# Reading a minibinder interface on acireductone dioxygenase

Our target is acireductone dioxygenase from Methylococcus capsulatus.

Target sequence: MSLLTIHPESGTSAPEIIREGDAIAARLAEIGVLFERWQAGRAFEPDAEQQTILAAYADSVERLKAKYGFESADVISVGPDHPQKDELRARFLREHTHSDFEVRFFVEGRGLFYLHPGDRVYAILCERGDLLSVPSNTRHWFDMGAEPCLKCIRLFTTAEGWVADFTGSDIGDRFPRLEDYLKHYA

Starting minibinder: GPEEELRRAIRGATEEQKEGFRKLMAYLISGRSEEEARRYAKRLLRRYPKEDQRKIARMFRALLPVYRKYGRKMSRDEFEVLIERMINE

This is the structural model for those sequences.
């Protein structure tokens, strides 16, 4: 179940909690974030290569390219036995920006996406079928969890759009990791 | 194999040489052709002293077979983590 919580950037107050899908999309639209539901019924082996996943969703990727002007794609695919899971988690947990508009399409599993526009932090629990945008130059981080189960197509408007600029902030330490988030809000 | 050749090419690199190499890697794995990446390398390397140019170019040339082997199989972040392990060995 997808979920939105909205926090002050201090992280010290009870958040606003939004559970209804149209309300989630409406609130995210206020900060320029797309939130949509797309078809995601394909199954993959845990170690499926990214080109297999991209080929399986080729029609959806082409529609997204046509609709939003994307030129570049790859796949974040991390299961509980992925040999780099801890390094990838640590990398994605660091607050960063991209100079480009990014879309993430969750085709398996889930993840916790944090967006930090202005003085607010928007936490979005994303699941299979969710499509979420990150506006250009928006501070954000992502938690796949300690036991990740995630396949996510990323789309960018330029080839270099995937390159992260890390802010150096430790703000993510003030917000729950996926496991605690699920216990408290899900 | 190509992983060992890349490790050999990285061995002894300075932090500045590693930084130049990272820029070339990021450009390559962003979906550019090898030819485009080589042209970019020529432009970027002009910023460096000649010995640094030679070292960074050697590392970049050794990266290409590794990228051919693994680049289509994984995300850009996964590939970078693989290469960062070799840089930090």

Every structure and effect we discuss is a model's prediction, and none has been tested by experiment.

## Around the target's Trp162 and Arg91

We begin with three binder mutations, Ile29Leu, Arg72Glu and Glu80Met. Ile29 rests against the target's Trp162, Arg72 grazes its Gln50 and Gln51, and Glu80 touches Trp162 while forming a salt bridge with target Arg91. Following these mutations, predicted binding is reduced. Leu29 and Met80 both still reach Trp162, but uncharged methionine gives up the salt bridge, a plausible cost. We keep the starting design as the current lead.

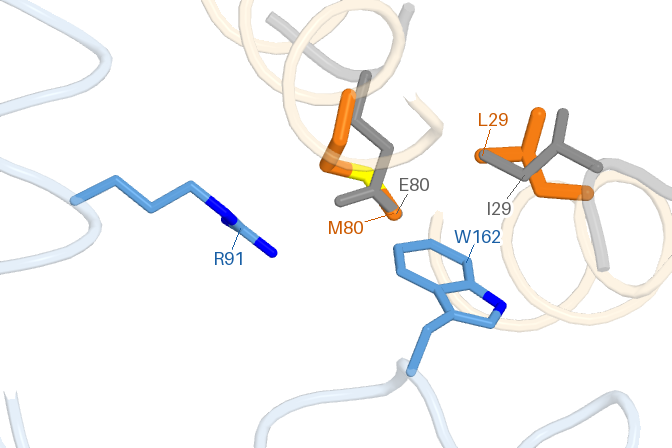
Glu80Met and Ile29Leu beside target Arg91 and Trp162, with old side chains in gray, new ones in orange and target residues in blue. The close-ups each come from a single predicted structure, whose polar contacts are dashed; the description keeps to bonds found in a majority of the models.

Now take Glu80Asp alone, shortening that same partner of Arg91 and Trp162 by one carbon. The binder bearing it is predicted to outperform the current lead. Asp80 keeps both interactions and also packs against Arg91, while binder Asp77 gains contact with Trp162. The shorter acid probably lets this cluster fit together more snugly, and we carry it forward.

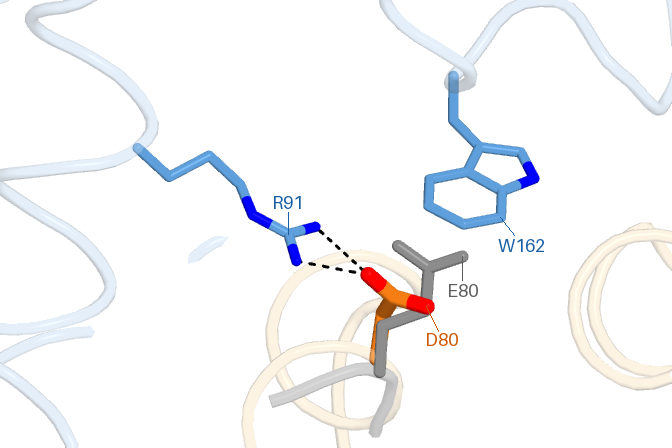
Glu80Asp with target Arg91 and Trp162.

Next come Ile29Tyr, Arg32Asn and Val81Gln. Ile29 touches Trp162, Arg32 pairs with target Glu160, and Val81 lies against target Gln84, Glu87 and Leu88. The modelled interface after these mutations is plausibly far less stable. The binder cannot be placed reliably, so we have no new contacts to read. Added bulk or the loss of Arg32's charge could be responsible.

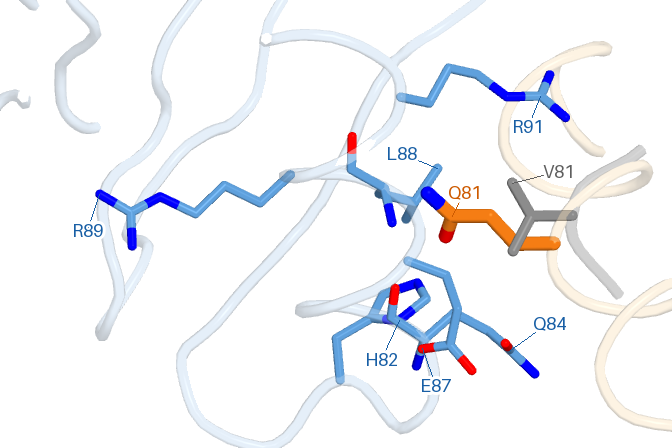
Val81Gln, laid onto the earlier design's pose, near target Gln84, Glu87 and Leu88.

Consider Ala26Arg, Asp77Glu and Asp80His. Ala26 hardly reaches Trp162. Asp77 bridges to target Arg91 and Arg154 and touches target Phe92 and Trp162, while Asp80 pairs with Arg91. Together, the substitutions are about neutral for predicted affinity. Arg26 reaches target Val163, Glu77 keeps both salt bridges, and His80 hydrogen-bonds to Arg91, but backbone hydrogen bonds to target Gln50 disappear. Gains and losses may cancel, and the current lead stays.

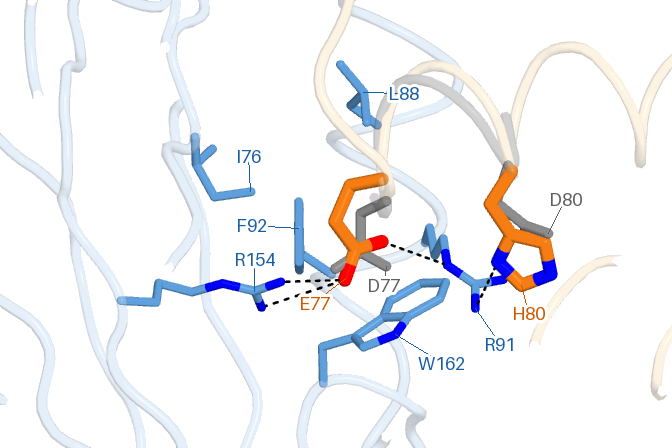
Asp77Glu and Asp80His among target Arg91, Phe92, Arg154 and Trp162.

## The target's loops and the strand at Asp74

Look now at Ser30Thr. This serine, on the binder's second helix, sits against target Ala159 and Glu160 and hydrogen-bonds to Trp162. Introducing threonine is expected to lower binding. Thr30 still touches Ala159 and makes a backbone hydrogen bond with target Ser72, but loses Glu160 and Trp162. The extra methyl group may leave the hydroxyl poorly positioned.

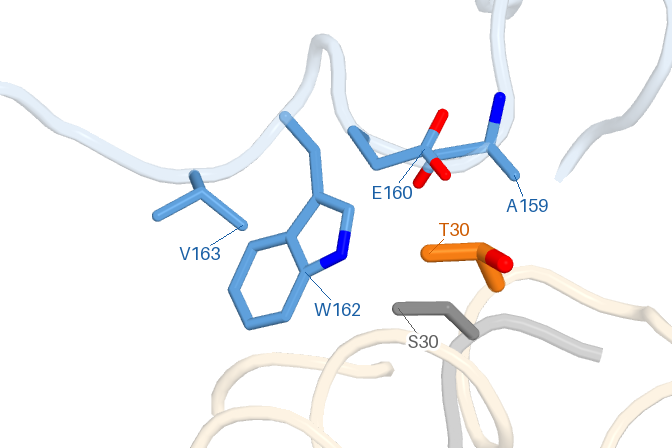
Ser30Thr beside target Ala159, Glu160 and Trp162.

We change that serine again with Ser30Met, adding Lys73His and Glu78Thr. Lys73 touches target Glu49, and Glu78 hydrogen-bonds to target His82 and leans on Leu88. Against the current lead, this variant loses heavily on predicted affinity. No dependable pose emerges. Methionine is bulkier than serine and has no hydroxyl, which could matter, but we cannot separate the three mutations.

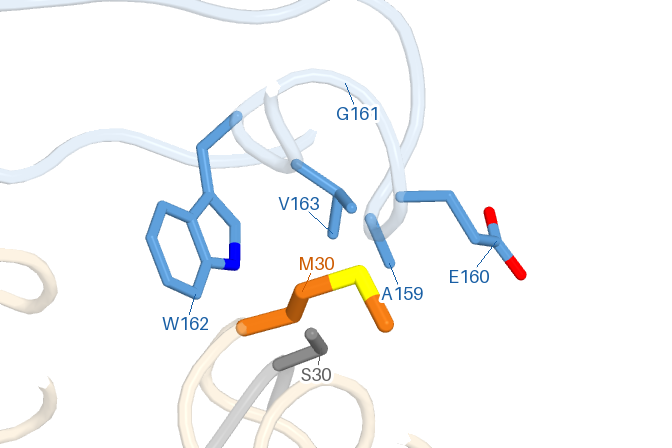
Ser30Met near target Ala159, Glu160 and Trp162.

What about Ser75Tyr? Ser75 sits in the loop before the binder's fifth helix, against Asp74 and Ile76 on a target strand. Following this mutation, computed binding is greatly reduced. Tyr75 keeps those contacts and adds target Val75, yet the preceding binder residues lose their hold on Glu49 and Gln50. The large ring probably displaces the loop, so touching more locally need not help overall.

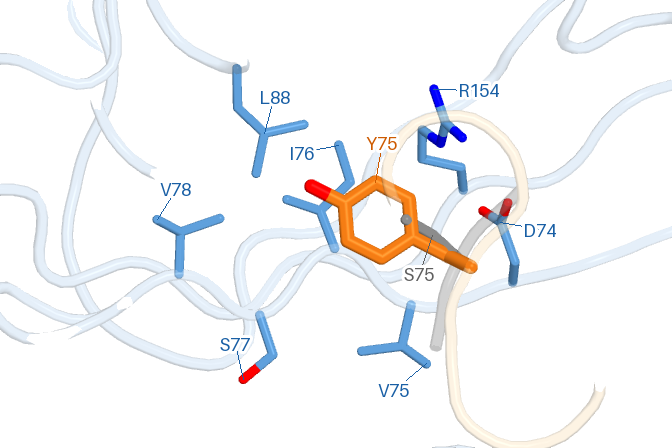
Ser75Tyr along target Asp74, Val75 and Ile76.

## The pocket by Phe156 and its surroundings

Here we combine Ala26His, Arg76Phe and Met86Phe. Ala26 only brushes Trp162, and Met86 makes no lasting target contact. Arg76 forms a salt bridge with target Asp74, hydrogen-bonds to target Ser72, and lies against target Phe156 and Trp162. The binder bearing these mutations is predicted to outperform the current lead, and takes its place.

His26 now packs against Trp162 and Val163, while Phe86 stays clear of the target. Phe76 nestles among target Ala73, Asp74, Phe156 and Trp162, retaining a backbone hydrogen bond to Asp74. Better ring packing may outweigh the lost salt bridge, though this variant alone cannot assign credit.

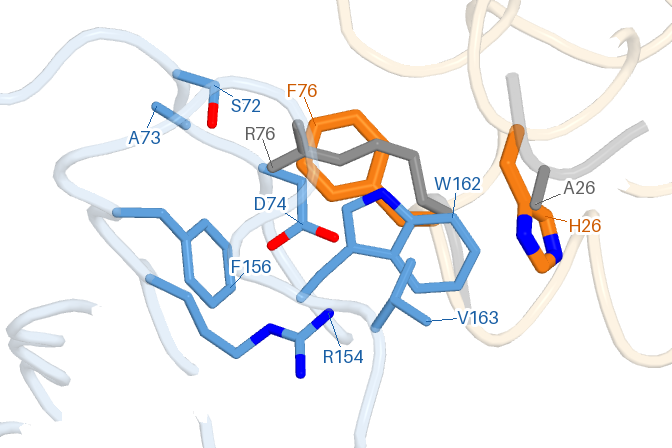
Arg76Phe and Ala26His with target Ala73, Asp74, Phe156, Trp162 and Val163.

Phe76Arg puts arginine back into that pocket, leaving His26 and Phe86 in place. The predicted interface is plausibly less stable. Arg76 recovers the salt bridge, but lacks both the Ala73 contact and the backbone bond to Asp74. So phenylalanine itself contributes here, probably because a flat, nonpolar ring suits the target's aromatic residues. We keep Phe76.

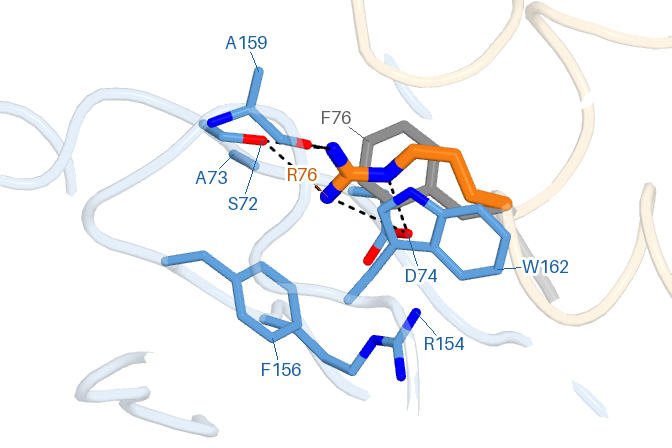
Phe76Arg with target Ala73, Asp74, Phe156 and Trp162.

Now we make Arg72Ser, Met74Phe and Leu82Met. The binder's Arg72 and Met74 form backbone hydrogen bonds with Gln50, and Leu82 skims Gln84. These substitutions enhance predicted affinity and give us a new current lead. The replacements make essentially the same contacts, although an unfavorable approach between binder Asp77 and target Asp74 disappears. That may help, but the contacts offer no clear explanation.

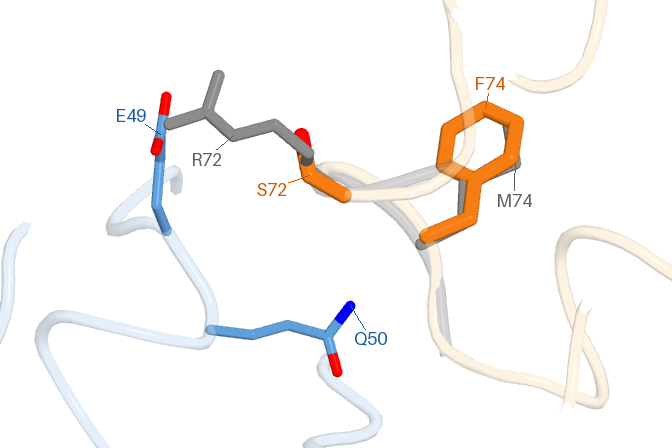
Arg72Ser and Met74Phe near target Glu49 and Gln50.

## Toward the target's Glu87

We turn to Ser75Met, Glu84Gln and Arg85Ile. Ser75 lies against the target's Asp74 and Ile76, and Glu84 has no stable partner on the target. Arg85 pairs with target Glu87 and hydrogen-bonds to the backbone of target Pro83. Introducing these mutations is expected to lower binding sharply. The binder's placement becomes uncertain. Crowding at position 75 would echo the tyrosine result, though isoleucine also removes the charge facing Glu87.

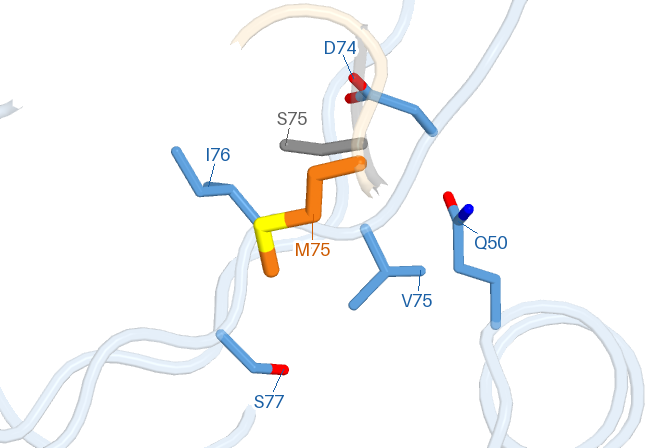
Ser75Met, laid onto the earlier design's pose, near target Asp74, Val75 and Ile76.

Arg85Lys changes only that partner of Glu87 and Pro83. Against the current lead, this variant roughly ties on predicted affinity. Lys85 preserves the salt bridge and packs against Glu87, but drops the bond to Pro83. That suggests the positive charge matters more than the extra hydrogen bond. We stay with arginine.

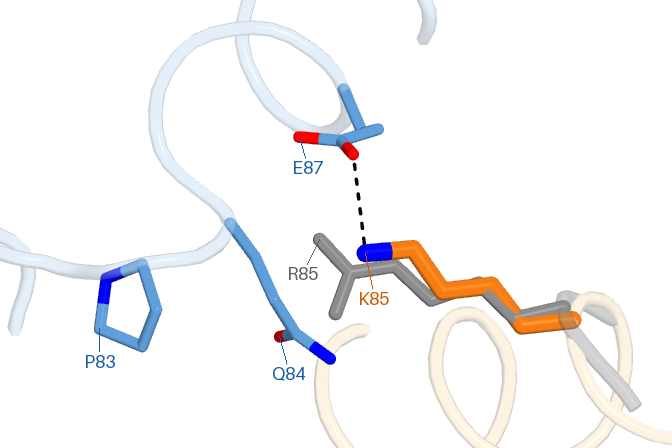
Arg85Lys beside target Pro83, Gln84 and Glu87.

## Back along the Trp162 surface

Next are His26Met, Phe76Tyr and Asp80Trp. All three existing residues touch Trp162, with His26 also reaching Val163, Phe76 filling the pocket, and Asp80 pairing with Arg91. Following these mutations, modelled binding is much reduced. Tyr76 keeps most pocket contacts and hydrogen-bonds to the Ala73 backbone, but Met26 loses Trp162 and Trp80 loses Arg91. Those losses are plausible causes, so we cannot judge tyrosine on its own.

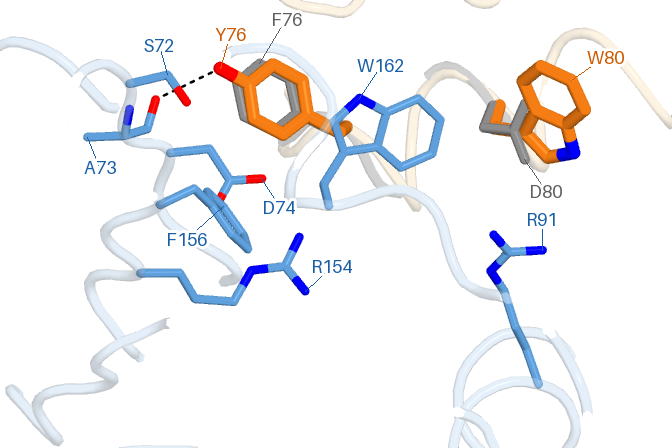
Phe76Tyr and Asp80Trp with target Ala73, Arg91, Phe156 and Trp162.

Take Phe76Leu by itself. The existing ring touches the target's Ser72, Ala73, Asp74, Phe156 and Trp162. The binder bearing leucine is predicted to underperform the current lead by a wide margin. Leu76 reaches only Asp74 and Trp162, the backbone bond to Asp74 is gone, and neighboring binder Ser75 loses its contacts too. Being hydrophobic appears insufficient: this pocket seems to need the ring's reach and shape.

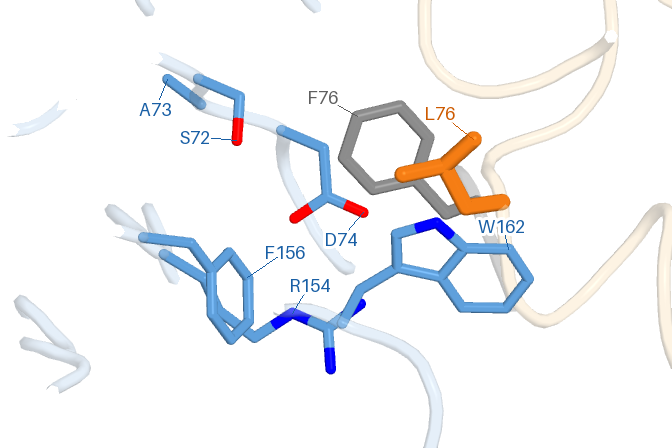
Phe76Leu among target Ser72, Ala73, Asp74, Phe156 and Trp162.

Now consider Arg32His, Ser72Glu and Asp80Gly. Arg32 pairs with Glu160, the binder's Ser72 makes a backbone bond with Gln50, and Asp80 engages Arg91 and Trp162. The computed interface after these mutations is plausibly far less stable. Glu72 keeps the backbone bond, but His32 trades its salt bridge for a hydrogen bond and packing, and Gly80 makes no sustained contact. Removing two charge pairs together is a likely cause.

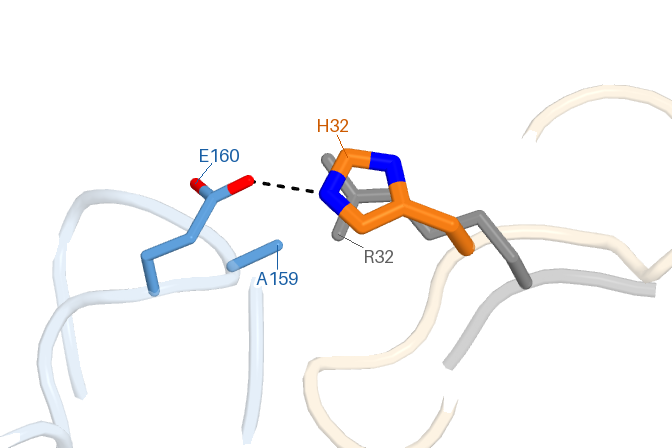
Arg32His beside target Ala159 and Glu160.

Then we have Phe76Gly, Glu78Ala and Arg85Leu. Phe76 occupies the pocket, Glu78 hydrogen-bonds with the target's His82 and Gln84, and Arg85 holds Glu87 and Pro83. These substitutions greatly reduce predicted affinity. The model finds no trustworthy binding arrangement, presumably because the ring and two charged anchors vanish at once. The current lead stands.

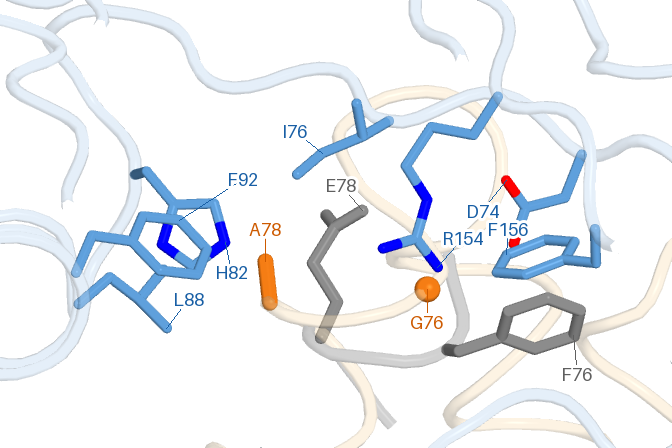
Phe76Gly and Glu78Ala near target Asp74, His82, Leu88 and Phe156.

## What this target asks of a binder

Our best design carries Ala26His, Arg72Ser, Met74Phe, Arg76Phe, Glu80Asp, Leu82Met and Met86Phe. It is predicted to bind far better than the starting design, and its interface is modelled with confidence.

Final sequence: GPEEELRRAIRGATEEQKEGFRKLMHYLISGRSEEEARRYAKRLLRRYPKEDQRKIARMFRALLPVYRKYGSKFSFDEFDVMIERFINE

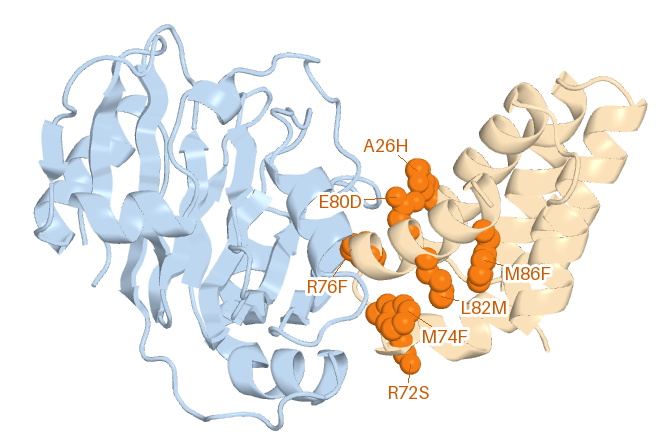
The whole final complex, with the target in pale blue, the binder in pale orange and side chains that differ from the start as orange spheres.

The predictions favor a binder that gathers around the target's Trp162, with its fifth helix carrying much of the interface. At binder position 76 they prefer phenylalanine, against target Phe156 and Trp162, over arginine and especially leucine. They favor acids at binder positions 77 and 80, facing the target's Arg91 and Arg154, with aspartate ahead of glutamate at 80. At 85, either arginine or lysine can meet target Glu87.

Small serines suit binder positions 30 and 75, and the backbone at 72 and 74 should stay within reach of target Gln50. The binder's His26, Ile29, Arg32, Glu78 and Val81 complete the contact surface, though none is tested alone. What the predictions discourage is enlarging those two serines, shrinking the ring at 76, or leaving the target's Arg91, Glu87 and Glu160 without their polar partners.